# Mutating a nanobody against a bacterial Lrp/AsnC regulator

The target is a bacterial transcriptional regulator of the Lrp/AsnC family, possibly just one domain of the full protein. The site spans two helical stretches and their adjoining loops, mixing small hydrophobic side chains with charged ones.

Target sequence: MTVQAYILIQTDVGKAADVAKAIAALKGVTQSEDVTGPYDVIVRAEARSVDELGRLVIAEVQALEGISRTLTCPVVHI

Starting nanobody (VHH): EVQLVESGGGLVQAGGSLRLSCVASGITVSTALLAWYRQPPGNERDWVATIYRTVTGYADSVKGRFTVSRDNAKNTLYLQMNSLEPEDTATYYCWDYDRRIWGQGTLVTVSS

Here is the predicted structure of the unmutated complex.
């Protein structure tokens, strides 16, 4: 009874570690790591519903200063 | 001992301003991951704003009206609330994410 997603995040220069730490503390976030490559932070998040995931992860993550782009990848279960 | 104590709440008319304070003991405000939450009457606590080092964030409902800040010398977190609306009526709490500690809250009532 949970939904999961990965969120790929680009940050402003020099902010990846601080952004990753701030995101790690948000409700529903299970992993948050600064990384190398085309994105700067990769987040795994869970919620009880798609609406809750959207509200908590997208709105709260995207509300942080220093984030320039996010890409949300819902996990597929079959 | 670790403690967060909020103050500055009160009754204010719509369109008015208030500044809330959260005084910390046993926590260094300049390096802590801190937030403001609010609990409207009969509802769950909602996130308002976060501050950590160089990163801040605001809920859409308060962006542009509220500003989170800190005074490191006084070890105090602030929330400046401008253009207050009746929907902002709530008990406001500060929160330390790492230590999982709430303050006791301060009531803000916005009258029309």
């Amino acid at each position: 009874m949970t939904v999961q997603a990965y969120i790929l995040i680009q940050t402003d220069v020099g902010k990846a570690a601080d952004v990753a730490k701030a995101i790690a503390a948000l409700k529903g976030v299970t992993q948050s790591e600064d990384v190398t490559g085309p994105y700067d932070v990769i987040v795994r998040a869970e919620a009880r519903s798609v609406d809750e995931l959207g509200r908590l992860v997208i709105a709260e993550v995207q509300a942080l200063e220093g984030i320039s782009r996010t890409l949300t990848c819902p996990v597929v279960h079959i | 001992e670790v403690q967060l104590v909020e103050s500055g709440g009160g009754l204010v008319q719509a369109g008015g301003s208030l500044r809330l304070s959260c005084v910390a003991s046993g926590i260094t405000v300049s390096t802590a991951l801190l937030a403001w939450y609010r609990q409207p009457p009969g509802n769950e606590r909602d996130w308002v704003a976060t501050i950590y080092r160089t990163v801040t964030g605001y809920a859409d409902s308060v962006k542009g009206r509220f500003t989170v800040s800190r005074d490191n010398a006084k070890n105090t977190l602030y929330l400046q609330m401008n253009s207050l609306e009746p929907e902002d009526t709530a008990t406001y709490y500060c929160w330390d994410y790492d230590r999982r500690i709430w303050g006791q809250g301060t009531l803000v009532t916005v009258s029309s």

Residues are numbered sequentially along each chain, not by an antibody scheme. All structures and binding changes here are computed, and none has been confirmed by measurement.

At the start, the binder's CDR2 supplies much of the interface. Its Y52, R53, T54 and V55 gather around target D18, while T56 hydrogen-bonds to target E65. Binder L33 and Y97 lie against target A25, framework W47 rests on target E60 and A63, and binder D98 pairs with target K21. Each candidate is made from, and compared with, the best design so far, called the working design.

## Candidate 1: A59Y

A59Y, in the binder's CDR2, is predicted to be neutral. Neither alanine nor tyrosine keeps a steady contact with the target, so the added ring seems to have little to do. The working design keeps alanine.

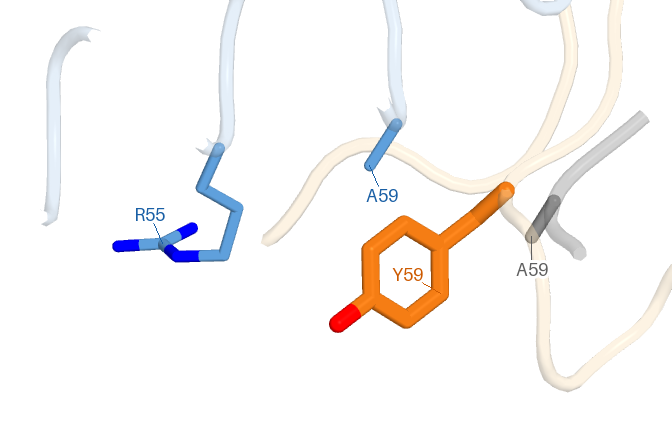
Binder A59Y near target R55 and A59, with the old side chain gray, the new one orange and target residues blue. In every panel, a dashed line is a polar contact in that particular model; a bond that most other predictions lack is treated as absent in the text.

## Candidate 2: L33F

L33F, in CDR1, underperforms in silico. Leucine sits against target A22 and A25, whereas the phenylalanine variant cannot be placed reliably. A rigid ring may be too bulky this close to the helix, and leucine stays.

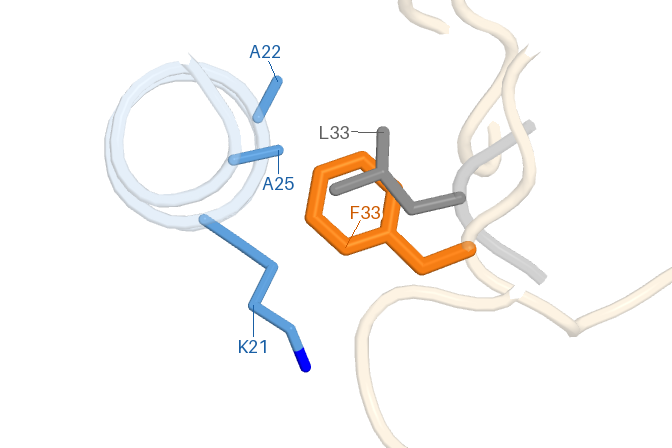
L33F beside target K21, A22 and A25.

## Candidate 3: D98S

With D98S in CDR3, the modelled interaction gets weaker. Aspartate forms a salt bridge with target K21, which short, uncharged serine cannot replace. The binding arrangement becomes uncertain, suggesting that this charge pair helps anchor the nanobody. The mutation is dropped.

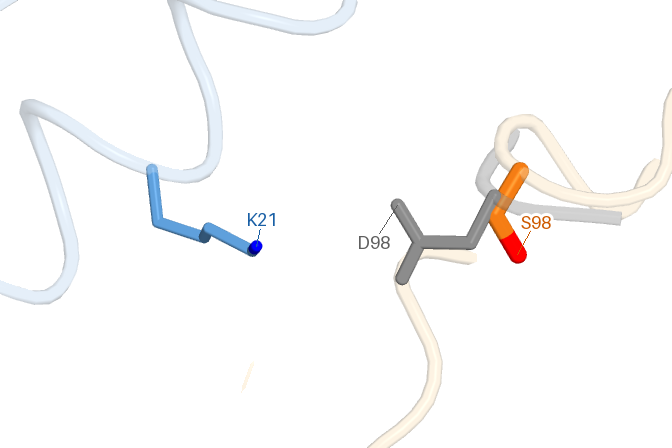
D98S with target K21.

## Candidate 4: L33Y and T54H

L33Y with T54H gives a predicted loss. Another ring replaces the leucine against target A22 and A25, and histidine displaces a CDR2 threonine that hydrogen-bonds to target D18 and, through its backbone, K15. No dependable complex emerges. Either mutation could be responsible, and neither is kept.

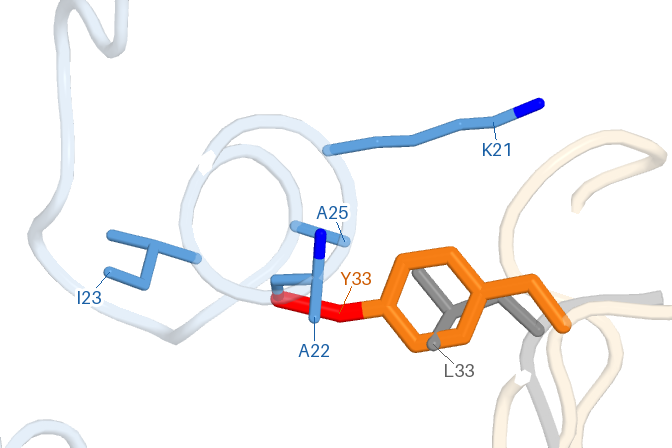
L33Y among target K21, A22, I23 and A25.

## Candidate 5: Y58F

Y58F, in CDR2, leaves predicted binding about unchanged. Tyrosine makes a main-chain hydrogen bond with target A63, while phenylalanine only grazes target A59 and A63. Neither that bond nor the hydroxyl appears essential, but the working design stays as it is.

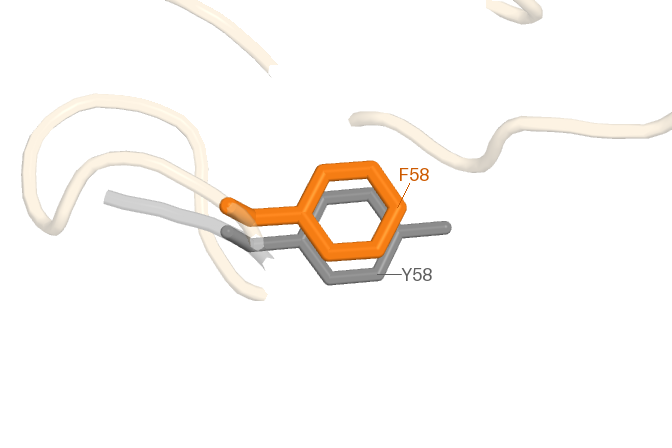
Y58F, with no target residue close enough to draw.

## Candidate 6: Y52E and G57L

Together, Y52E and G57L make a poorer predicted binder, with no trustworthy placement. The ring of Y52 lies against target D18 and K21, and a glutamate there might be repelled by D18. G57 skims target A63, L64 and E65, where leucine may lack room. These effects cannot be separated, and both mutations are discarded.

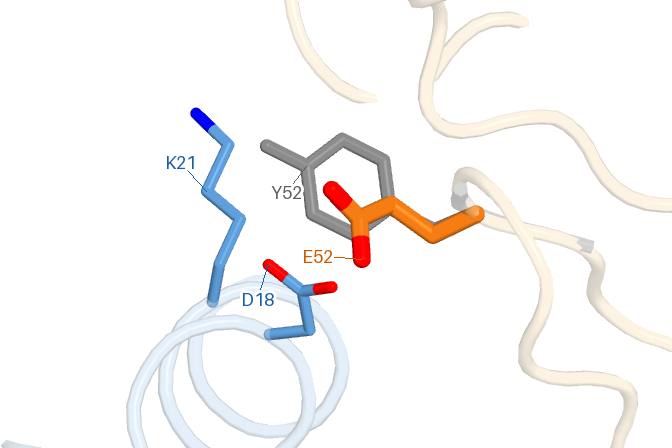
Y52E near target D18 and K21, with the variant laid onto the earlier design's pose.

## Candidate 7: R53G and T54S

The pair R53G and T54S is predicted to be deleterious. Glycine removes the arginine that leans on target D18 and forms a salt bridge with it. Serine retains a hydroxyl like the threonine that also engages D18, so the missing arginine is the likelier cause. However, neither is tested alone and the variant's position is unresolved. Both are set aside.

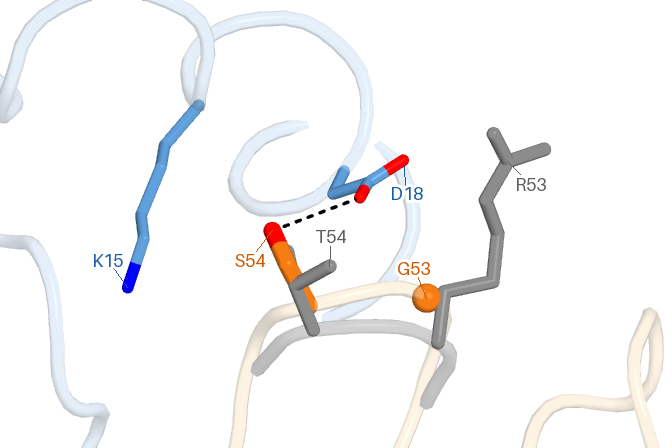
T54S and R53G with target K15 and D18.

## Candidate 8: Y58V

Y58V brings a predicted gain. The main-chain hydrogen bond to target A63 disappears, as it does with phenylalanine, and valine merely brushes that residue. The contacts do not explain the improvement, though a β-branched side chain may suit the binder's own strand. V58 enters the working design.

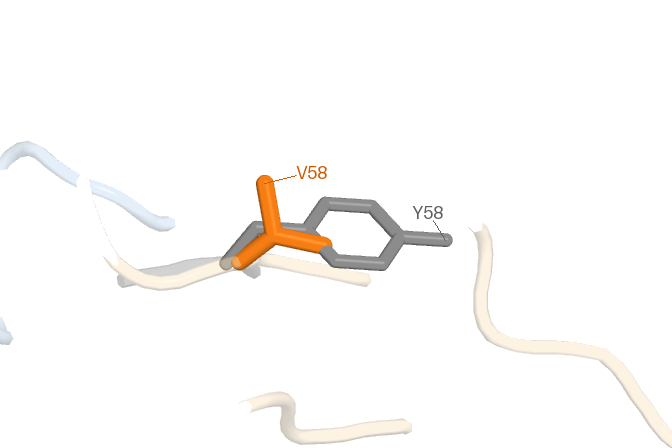
Y58V, with no target residue near enough to be shown.

## Candidate 9: Y97V and D98E

With Y97V and D98E, the modelled interaction gets much stronger. Tyrosine touches target A25, while the smaller valine fits against both A24 and A25. Glutamate preserves the salt bridge to target K21, and its longer side chain also lies along the lysine.

The framework joins in too: binder Y37 hydrogen-bonds to the backbone of target A25 and K27, and binder E44 forms a salt bridge with K27. Meanwhile, binder L33 loses target A25 and binder V55 loses target L64. This suggests that the nanobody settles differently against the helix, although neither mutation can be credited alone. Both are carried forward.

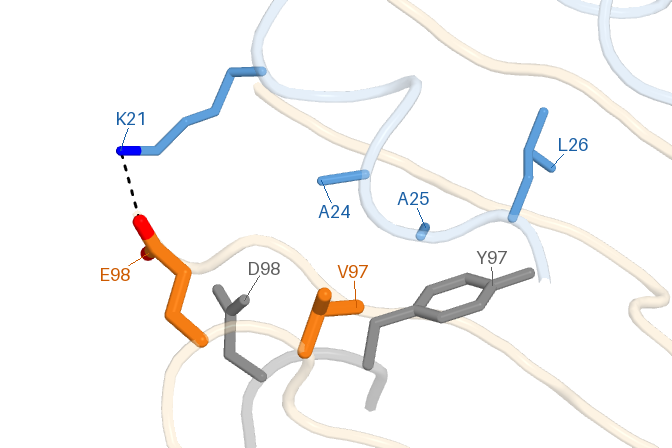
Y97V and D98E alongside target K21, A24, A25 and L26.

## Candidate 10: Y52H

Y52H causes a large predicted loss. Histidine touches the same target residues that tyrosine now does: D18, K21 and A22. Binder T50 gains contact with A22, and binder E98 no longer lies along K21. These small shifts hardly explain the drop, but a smaller, more polar ring may cover the helix less well. Tyrosine stays.

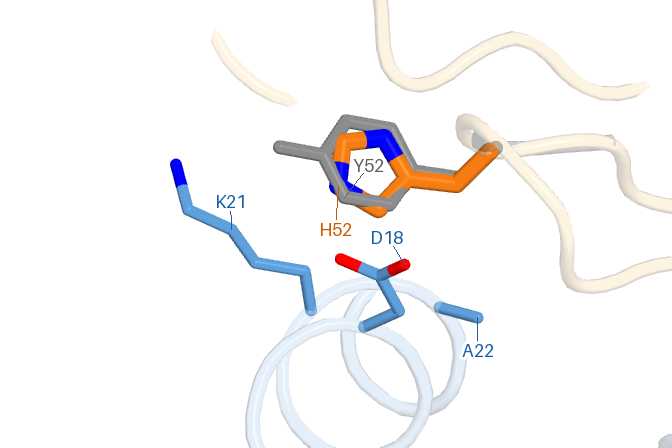
Y52H against target D18, K21 and A22.

## Candidate 11: Y52F and E98S

Combining Y52F and E98S gives a far poorer predicted binder that cannot be docked with any certainty. It removes both the hydroxyl of the ring over target D18, K21 and A22 and the salt bridge to K21. Serine at position 98 is already unfavorable by itself in candidate 3, so the hydroxyl's importance remains open. Neither mutation is adopted.

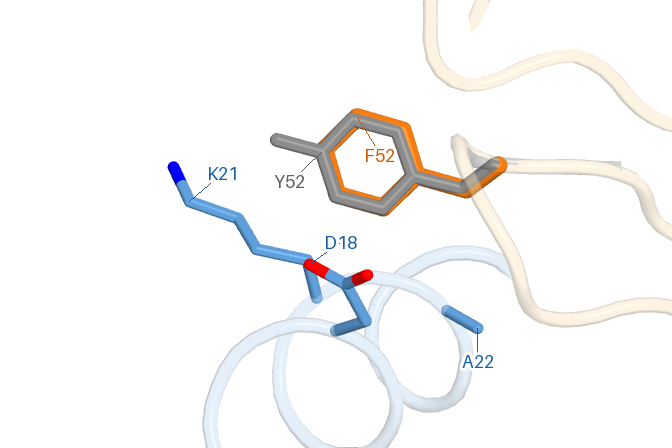
Y52F with target D18, K21 and A22.

## Candidate 12: L33V

L33V outperforms the working design in silico. Leucine by now contacts target K21, and valine does the same. Binder T50 gains target A22 and binder E98 stops lying along K21, but both shifts also accompany Y52H, so they cannot account for the gain alone. Given the results with rings here, a compact side chain plausibly fits the helix best. V33 is kept.

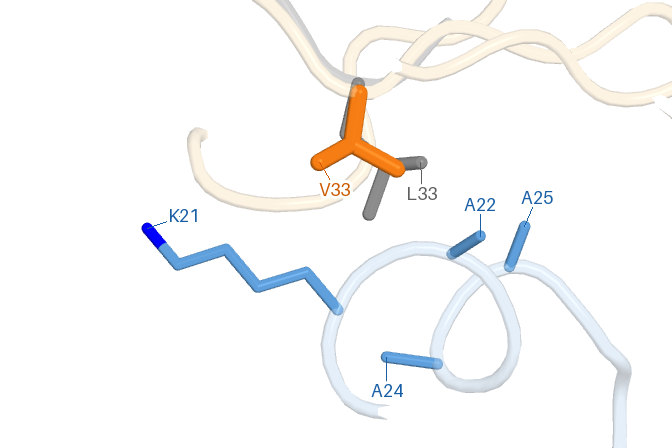
L33V near target K21, A22, A24 and A25.

## Candidate 13: Y52V

Y52V is predicted to be strongly deleterious. Valine still reaches target D18, K21 and A22, but binder V55 loses A22 and the salt bridge from binder E98 to K21 breaks. The large tyrosine ring may support its neighbors' contacts as well as making its own, and it remains in place.

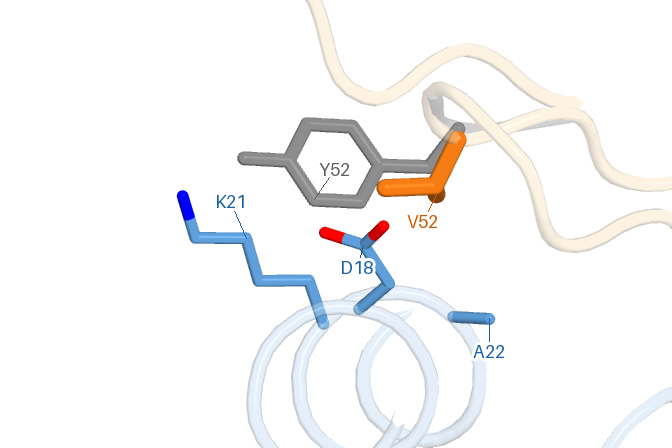
Y52V facing target D18, K21 and A22.

## Candidate 14: G57F

G57F underperforms by a wide margin in silico. Glycine lightly touches target A63 and L64, whereas phenylalanine meets target Q31 and E33, with the nanobody in a different pose. The original arrangement probably has no space for a ring, so glycine is retained.

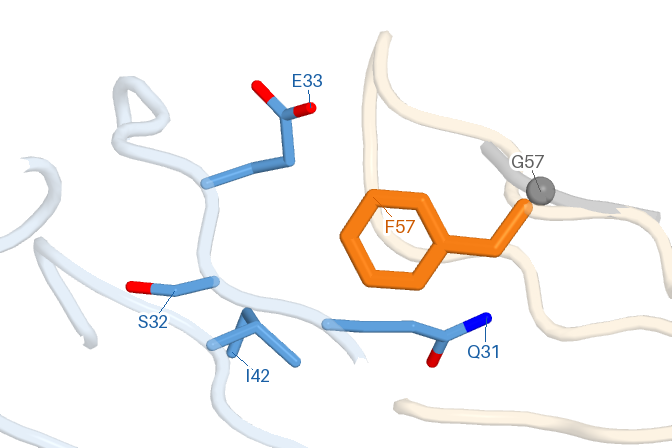
G57F with target Q31, S32, E33 and I42, with the old binder laid onto the new pose.

## Candidate 15: Y52I and R53Y

For Y52I with R53Y, the predicted loss is large and no convincing complex forms. The pair removes the ring over target D18, K21 and A22 along with the positive charge that pairs with D18. Either could matter, and both mutations are rejected.

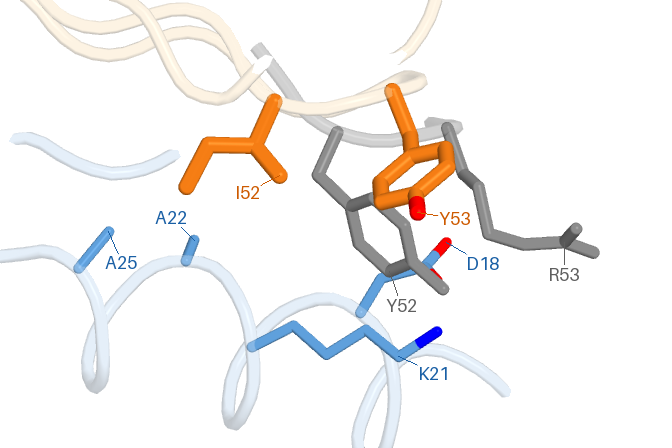
Y52I and R53Y near target D18, K21, A22 and A25.

## Candidate 16: T56W

T56W makes the modelled interaction far weaker. Threonine hydrogen-bonds to target E65 through both its main chain and its side chain. Tryptophan lacks the hydroxyl and probably crowds this close pairing, though the variant's placement is too uncertain to tell. Threonine stays.

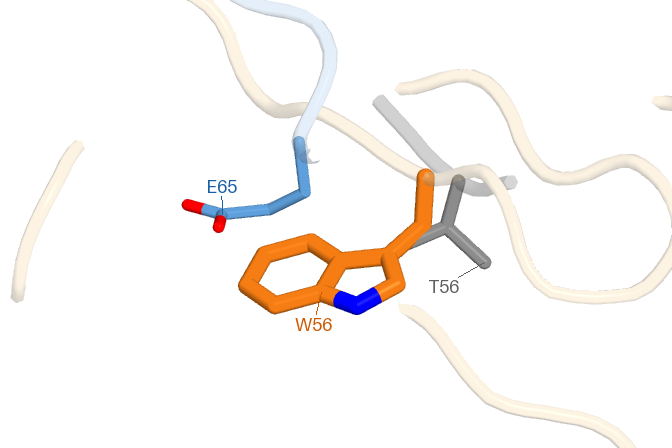
T56W beside target E65.

## The resulting design

The best design is candidate 12, which carries L33V, Y58V, Y97V and D98E. It is a far better predicted binder than the starting nanobody, and its interface is modelled with confidence.

Final sequence: EVQLVESGGGLVQAGGSLRLSCVASGITVSTAVLAWYRQPPGNERDWVATIYRTVTGVADSVKGRFTVSRDNAKNTLYLQMNSLEPEDTATYYCWDVERRIWGQGTLVTVSS

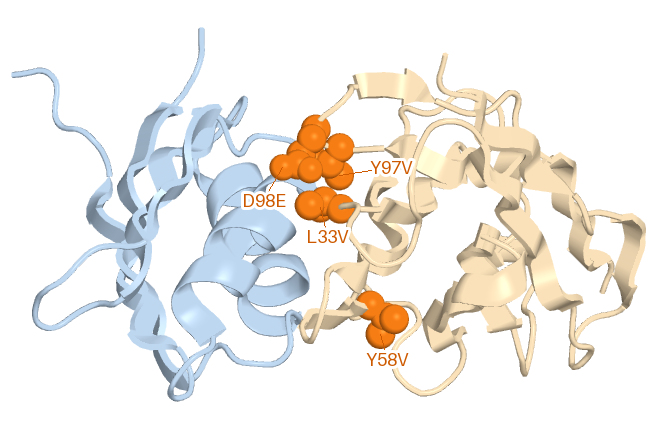
The whole final complex, with the target pale blue, the binder pale orange and side chains that differ from the start as orange spheres.

## What this target wants from a binder

Along the target helix from K15 to A25, the predictions favor complementary charges around a close hydrophobic fit. Binder position 98 should be acidic to meet target K21, with glutamate in the best design, and R53 supplies the partner for target D18. Between them, tyrosine at binder position 52 fares better than either replacement tried alone. Compact valine is favored at binder position 33 and, together with E98, at 97, facing the target's alanines.

Further along CDR2, the predictions favor threonine at 56 for hydrogen bonding to target E65, glycine at 57 and valine at 58. The framework also carries part of the modelled interface, although these positions are never varied. Binder W47 covers target L26, E60, A63 and L64, binder Y37 hydrogen-bonds to the target backbone, and binder E44 pairs with target K27 and R48.

The predictions disfavor aromatic rings at binder positions 33, 56 and 57, smaller replacements for Y52, and loss of the negative charge at 98.